Mutating a minibinder against a glycoside hydrolase

We start with a helical minibinder of 77 residues that rests its fourth helix against a glycoside hydrolase from Methylobacteriaceae. Every structure here is predicted, and every binding outcome is inferred from those structures rather than measured.

Target sequence: MSERADFLRSVRGRAYDREAFNCWHLASLVQAALFGRLLPIADPALVADTRERARVLASHPTRAEWREVAVPVDGALVLMGKAAGAETHAGTWLAEDGGLILHTDEPHGVALDPPLELAQARRWRLTYLIPV

Starting binder: SKSMLRLLRELLGDPDFDLDEYVGKSDEEQTRMAAEAVKRNPIAAQTAEKAKKNNPGKSPDEIALRIVFILFLENGL

Modelled complex:
């Protein structure tokens, strides 16, 4: 079974670009390709200023279509930032190897990171969401 | 899913849908263009119908708009 592997290979080489391929773009692609879910098109990562991005994401249409859960499941949307309600980054939790977060960011581009390593390296709080 | 990837490829091949022109349109016009593109293509229409299962509470127009957004992302625009 290689559908997920094919998808991961298709995005792994794409460089981060805030306008053309940012964290919201990757999250949108993986949710559609692997889970059939269509995220709102409003793109919070187009906002460069992190405080303003946090405000945009806090009131984002996604908040009405997804609900928070304490324990992630395969395909959970992951919002990340300094605090709950102040998220500035997005990814998708995949069940591989006990759970890895697929996301893209500067400077390394597309990555699959364990939640703990991501939280420690970025000092981010992770918020897991599933569709309502 | 495989059906979403197929839809993206079919829409990229649609000679009546101009992705560059689409980007320059208003939100209302983009929604109309997306709805027409999905309606014109039998595979896109089938995929949009299947998409309802995983996108409850979304109108056909909203589903079409979001499908075209995915097409943009795959096309690298």
């Amino acid at each position: 079974m290689s559908e997920r592997a094919d998808f991961l290979r298709s995005v792994r080489g794409r460089a981060y670009d805030r306008e053309a391929f940012n964290c919201w773009h990757l999250a949108s692609l993986v949710q559609a390709a692997l889970f059939g879910r269509l995220l709102p098109i409003a793109d919070p990562a187009l906002v460069a200023d992190t405080r303003e991005r946090a405000r945009v994401l806090a009131s984002h249409p996604t908040r009405a279509e997804w609900r928070e859960v304490a324990v992630p499941v395969d395909g959970a949307l992951v919002l990340m930032g300094k605090a709950a309600g102040a998220e500035t980054h997005a990814g998708t939790w995949l069940a591989e190897d006990g759970g890895l977060i697929l996301h893209t960011d500067e400077p390394h581009g597309v990555a699959l990171d364990p939640p703990l390593e991501l939280a420690q390296a970025r000092r981010w709080r992770l918020t897991y969401l599933i569709p309502v | 899913s495989k059906s979403m990837l197929r839809l993206l490829r079919e829409l990229l091949g649609d000679p009546d849908f101009d992705l560059d022109e689409y980007v320059g349109k208003s939100d209302e016009e983009q929604t109309r263009m997306a709805a027409e593109a999905v309606k014109r293509n039998p595979i896109a229409a089938q995929t949009a119908e299947k998409a309802k299962k995983n996108n409850p509470g979304k109108s056909p127009d909203e589903i079409a708009l979001r499908i075209v957004f995915i097409l943009f992302l795959e096309n690298g625009l």

Along binder helix 4, Leu65 and Phe69 lean on target Ile41, while Ile70, Leu73 and Glu74 cover the target helix carrying His25, Ser28, Leu29 and Ala32. Binder Asn55 and Arg66 hydrogen-bond to the backbone of a target loop around Leu38, and binder Lys58 and Arg66 form salt bridges with target Glu65.

How do the binder mutations Lys53 to Ser, Arg66 to Ser and Asn75 to Arg together alter recognition of the target? Predicted recognition worsens. Positions 53 and 75 make no lasting contact before or after. Ser66 still touches target Leu38, but gives up arginine's backbone hydrogen bond, its packing on Leu39 and Pro40, and its salt bridge to Glu65. Those losses may matter, though the variant does not separate the three mutations.

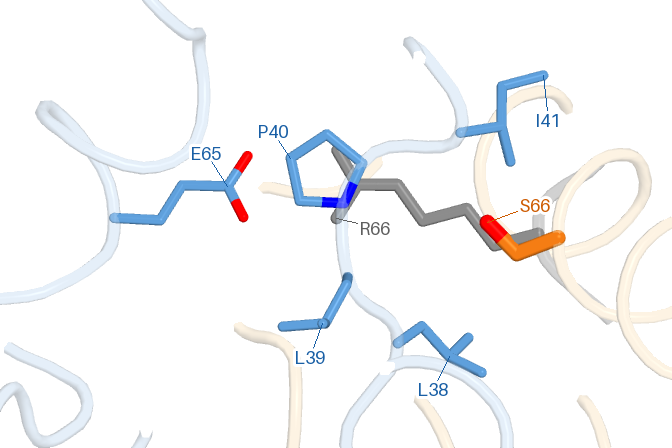
Binder Arg66 to Ser near target Leu38, Leu39, Pro40 and Glu65, with the old side chain gray, the new one orange and target residues blue. These views use one predicted model apiece and draw its polar contacts as dashes; the text follows the consensus of the predictions, so the two can differ.

What is the effect of Ala48 to Phe on binding? Negative, and strongly so in the prediction. Ala48, in helix 3, has no steady contact with the target, yet the variant cannot be placed reliably. Perhaps the large ring disturbs the binder's own packing.

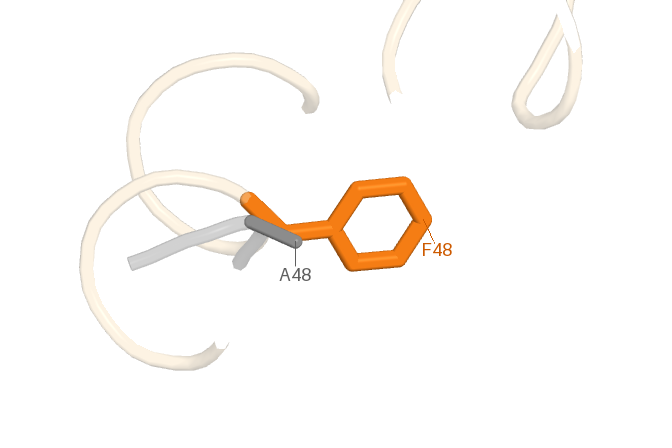
Ala48 to Phe, laid onto the earlier pose, with no target residue close enough to draw.

Could Asn54 to Leu weaken the interaction? Yes, it is predicted to. Either side chain at this helix 3 position rests on target Gly36, so the contacts do not explain the drop. A polar amide may simply suit the edge of the target loop better than a hydrocarbon.

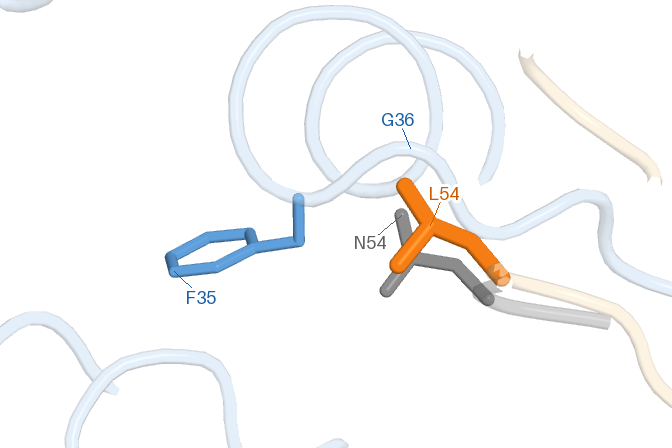
Asn54 to Leu beside target Phe35 and Gly36.

Suppose we can afford only variants that improve binding. Does Lys2 to Ala with Leu65 to Ile and Phe69 to Ile qualify? It does not; predicted binding falls sharply, and no trustworthy pose emerges. Binder Lys2 only grazes target Glu3, whereas Leu65 and Phe69 pack against target Ile41. Isoleucine branches close to the backbone and may fit that patch poorly, but we cannot blame any one mutation.

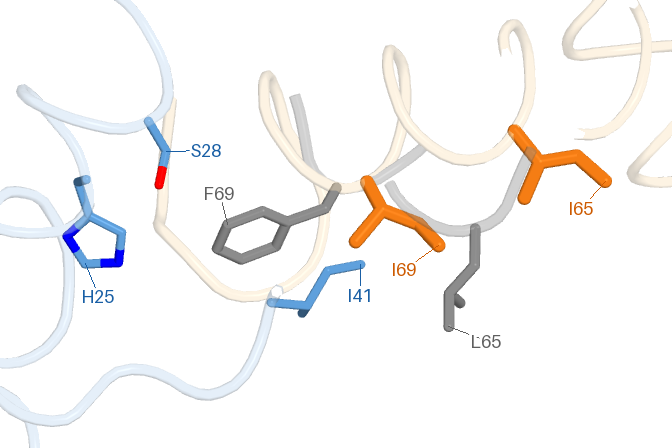
Phe69 to Ile and Leu65 to Ile, with target His25, Ser28 and Ile41.

How do Glu62 to Arg and Glu74 to Tyr, both in helix 4, change recognition? It becomes far worse in the model. Beforehand, Glu62 has no stable contact and Glu74 lies against target Leu29. Afterwards the binder's placement is too uncertain to read new contacts from. The starting design remains the best so far.

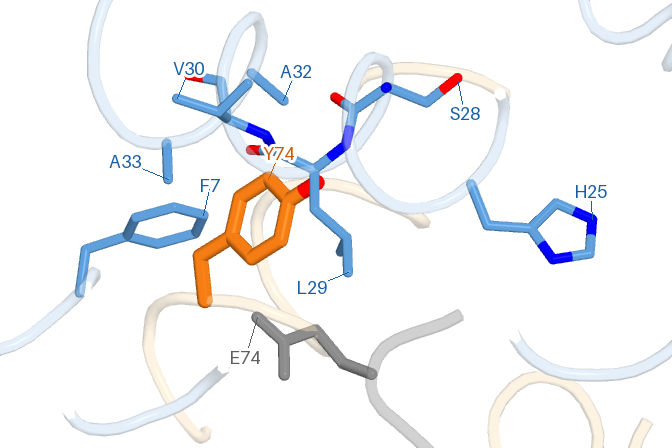
Glu74 to Tyr, laid onto the earlier pose, near target Phe7, Leu29 and Ala33.

What is the effect of Asn55 to Gln with Phe69 to Leu? Negative, by a large predicted margin. In the binder's loop, Gln55 keeps the hydrogen bond to the backbone of target Leu38, but loses the bond to Gly36 and the packing on Leu38. Leu69 still reaches target Ile41, although binder Leu65 no longer does. Glutamine may be too long to position its amide well, and losing the ring at 69 may also cost something.

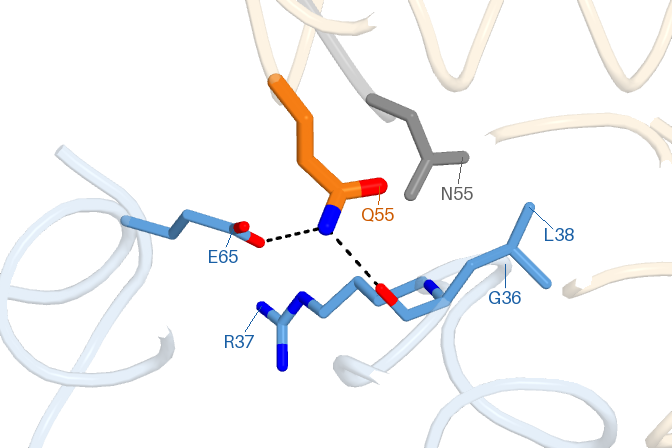
Asn55 to Gln beside target Gly36, Arg37, Leu38 and Glu65.

Could combining Glu62 to Arg, Arg66 to Ser and Glu74 to Tyr weaken the interaction? Unlikely; it is predicted to strengthen it, and this becomes the best design so far. Tyr74 packs on target Phe7, where glutamate touched Leu29. Ser66 keeps only its packing on target Leu38, and Arg62 finds no steady partner. Binder helix 1 gains contacts, with Met4 on target Ala33 and Leu5 on target Glu3 and Phe7, although binder Asn55 loses its hydrogen bonds to the loop.

Notice that Ser66 is all that separates this variant from the pair that fared so badly. A small residue here may let the binder settle so that tyrosine meets the target's aromatic ring. Each of these mutations has appeared in a losing variant, yet all three carry forward together.

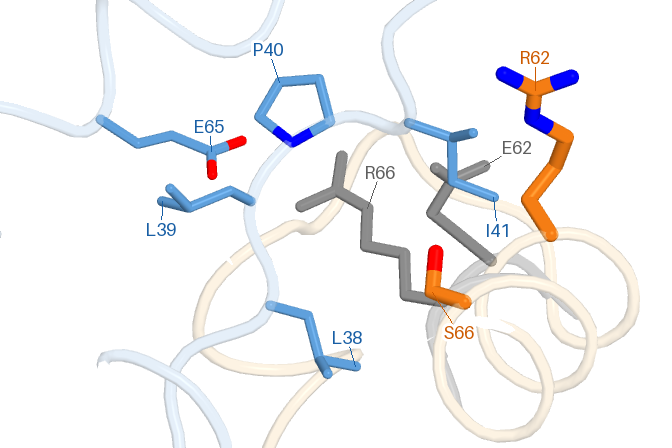
Arg66 to Ser and Glu62 to Arg, with target Leu38 through Ile41 and Glu65.

If only gains are worth paying for, does Arg9 to His with Ser66 to Ile qualify? No, predicted binding goes down. In helix 1, Arg9 forms a salt bridge with target Glu3, which the shorter, mostly neutral histidine hardly reaches. Ile66 keeps target Leu38 and adds Ile41. Either the lost charge pair or the extra bulk could be responsible.

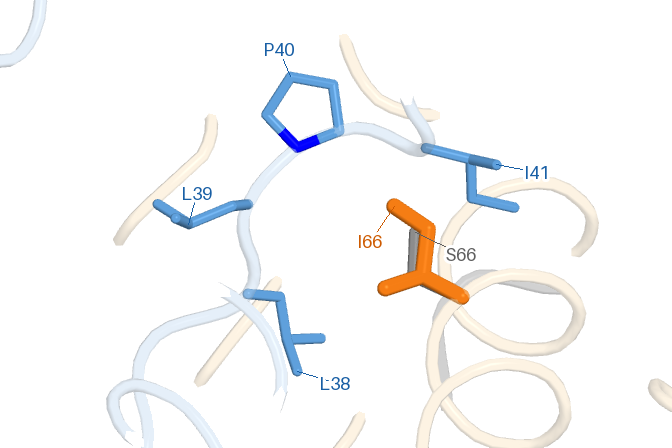
Ser66 to Ile against target Leu38, Leu39, Pro40 and Ile41.

How does Ile63 to Phe alter recognition? The prediction is much worse. Ile63, in helix 4, just brushes target Leu38, and with phenylalanine there is no dependable pose. A light contact, it seems, need not mean there is room for a larger residue.

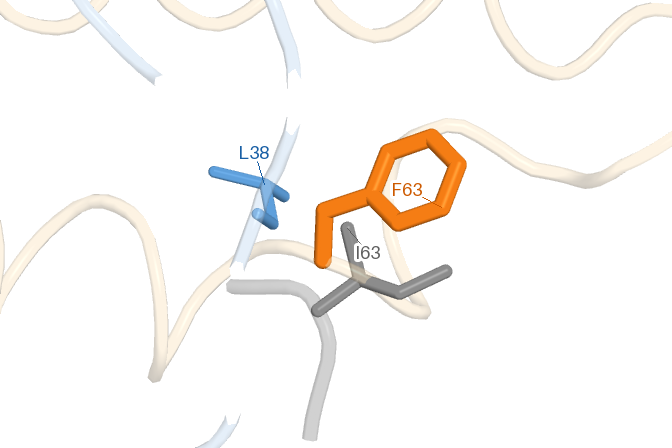
Ile63 to Phe near target Leu38.

What verdict describes the effect of Thr31 to Ile? Positive, according to the prediction, so Ile31 joins the best design so far. Neither residue at this helix 2 position holds a contact with the target. Elsewhere, binder Asn55 regains its hydrogen bonds to the backbone of target Gly36 and Leu38, and binder Met4 reaches Leu38, while binder Leu77 leaves target Phe7. The benefit is presumably indirect, perhaps through firmer packing within the binder.

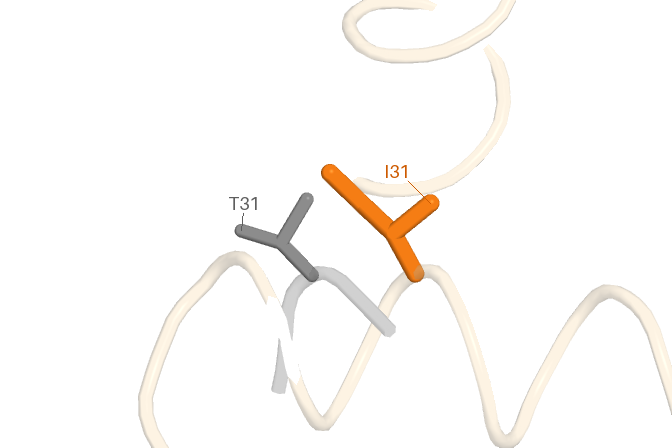
Thr31 to Ile, with no target residue near enough to show.

Might Ile70 to Tyr weaken the interaction? Yes, the model has it weakening greatly. Ile70 sits on target Ser28, Leu29 and Ala32; tyrosine keeps Ser28 and Ala32 but trades Leu29 for Leu38. This spot on the target helix probably suits a compact hydrophobic side chain better than a long ring with a polar tip.

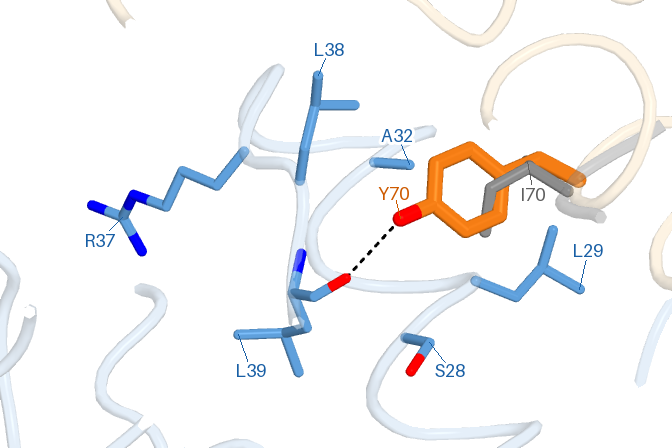
Ile70 to Tyr among target Ser28, Leu29, Ala32 and Leu38.

Does Leu73 to Gln earn a place in a budget reserved for improvements? It does not; expected binding drops steeply. Leu73 covers target His25 and Leu29, while glutamine retains only His25. The pose shifts, and binder helix 1 loses contacts with target Ala33 and Glu3. A polar amide is likely a poor partner for Leu29, which also lost a contact in the previous variant.

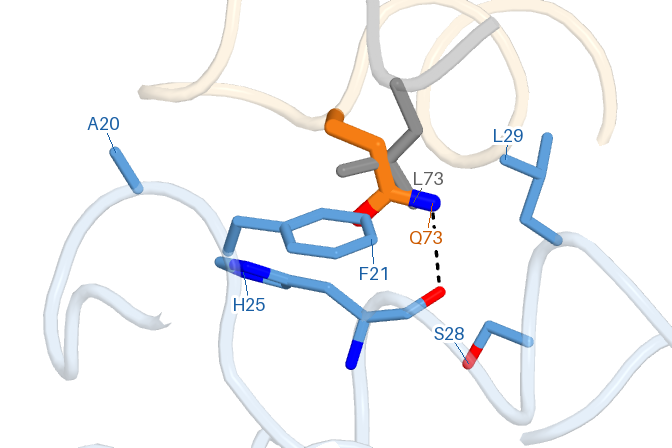
Leu73 to Gln near target Phe21, His25, Ser28 and Leu29.

What does Met4 to Arg do to recognition? Predicted recognition deteriorates badly. Met4, in helix 1, lies on target Ala32, Ala33 and Leu38, and the arginine variant finds no convincing placement. Those target side chains are nonpolar, so the likely difficulty is bringing a charge onto a patch that cannot balance it.

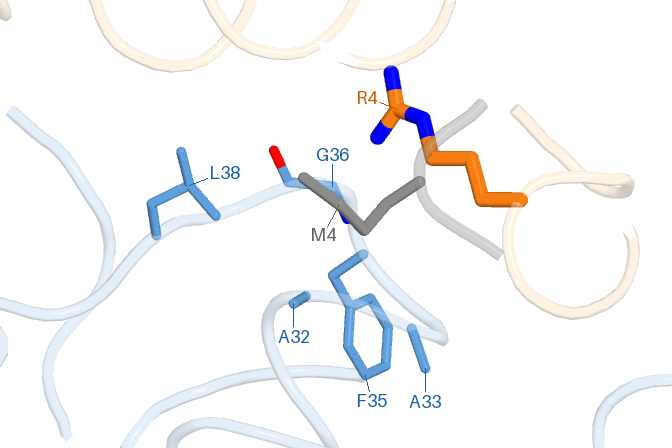
Met4 to Arg beside target Ala32, Ala33 and Leu38.

And the effect of Ser66 to Leu? Negative, with a large computed loss. Leucine adds target Ile41 to serine's contact with Leu38. However, binder Met4 leaves target Ala33, binder Lys58 loses its hydrogen bond to target Leu38, and binder Phe69 leaves target His25. Bulk at 66 appears to gain local packing at the expense of the wider fit, which agrees with the isoleucine variant.

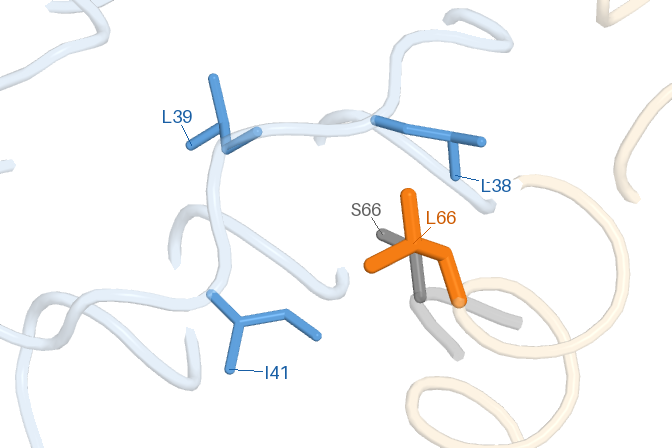
Ser66 to Leu against target Leu38, Leu39 and Ile41.

Could Gly13 to Ala with Asp16 to Gly weaken the interaction? Unlikely; modelled binding strengthens, and both mutations enter the best design so far. Neither position contacts the target steadily, before or after. Alanine generally favors a helix, here helix 1, and glycine may ease the following turn, though we cannot divide the credit. Binder Leu5 gains a backbone-to-backbone hydrogen bond with target Ala33, binder Leu8 packs on that same alanine, and binder Arg6 forms a salt bridge with target Glu3. Meanwhile, Met4 eases off target Ala32 and Leu38.

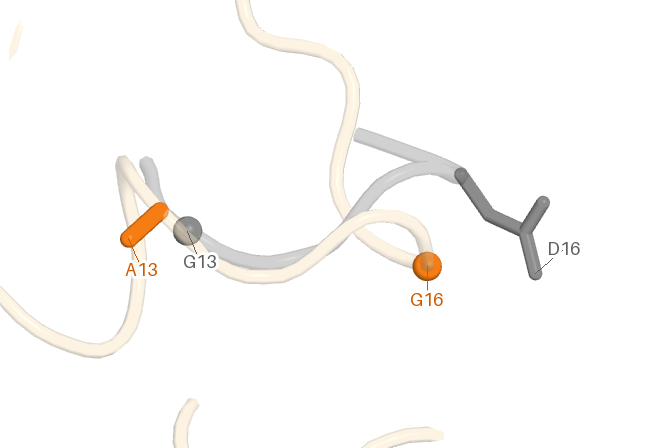
Gly13 to Ala and Asp16 to Gly, with no target residue within drawing distance.

On the same tight budget, does Met4 to Thr with Asn55 to Gln and Arg62 to Met qualify? No, predicted binding goes far down. Thr4 rests on target Ala33 and Gly36, which methionine only skims, and Met62 loses arginine's faint touch on target Ile41. Gln55 again keeps only its hydrogen bond to target Leu38, and the salt bridge from binder Arg6 to target Glu3 disappears. Glutamine at 55 is a repeated suspect, though it has not been tested alone.

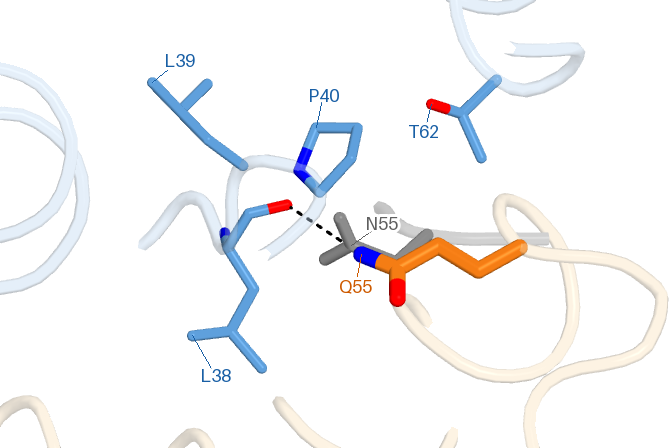
Asn55 to Gln, with the old binder laid onto the new pose, near target Leu38, Leu39, Pro40 and Thr62.

How do Leu5 to Gln and Asn55 to Leu alter recognition? It is predicted to be far worse, with no reliable pose. Leu5 packs on target Glu3, Phe7 and Ala33, and glutamine would put a polar group there. Leucine at 55 has no amide to bond with the backbone of target Gly36 and Leu38. Either change could account for the result.

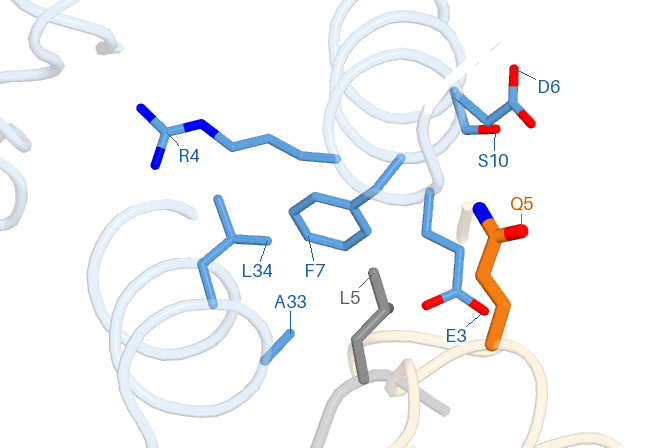
Leu5 to Gln, laid onto the earlier pose, near target Glu3, Phe7 and Ala33.

The best design overall therefore carries Gly13 to Ala, Asp16 to Gly, Thr31 to Ile, Glu62 to Arg, Arg66 to Ser and Glu74 to Tyr. Its predicted binding is far better than that of the starting design, and its interface is modelled with confidence.

Final binder: SKSMLRLLRELLADPGFDLDEYVGKSDEEQIRMAAEAVKRNPIAAQTAEKAKKNNPGKSPDRIALSIVFILFLYNGL

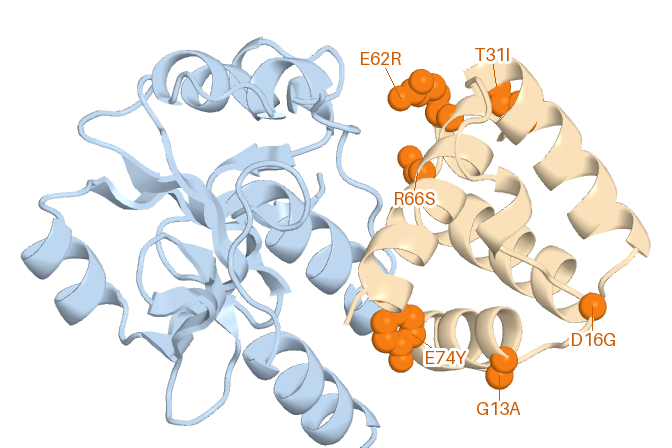
The whole final complex, with the target pale blue, the binder pale orange and side chains that differ from the start as orange spheres.

So what does this target want from a binder? The predictions favor a largely hydrophobic face on helix 4: Phe69 on target His25 and Ile41, aliphatic Ile70 and Leu73 around target Leu29, and Tyr74 and Leu77 reaching target Phe7. Alongside Arg62 and Tyr74, they favor a small serine at 66. At the target loop, they favor hydrogen bonds from binder Asn55 to the backbone of Gly36 and Leu38, with binder Lys58 bonding to Leu38 and pairing with target Glu65. From helix 1, they favor nonpolar Leu5 and Leu8 against target Ala33, and positive Arg6 and Arg9 facing target Glu3.

The predictions disfavor aromatic rings at binder positions 48, 63 and 70, added bulk at 66, arginine at 4, leucine at 54 and glutamine at 73. They also reward some changes away from the interface, at 31 and at 13 and 16 together, and they suggest judging each mutation in the company of the others around it.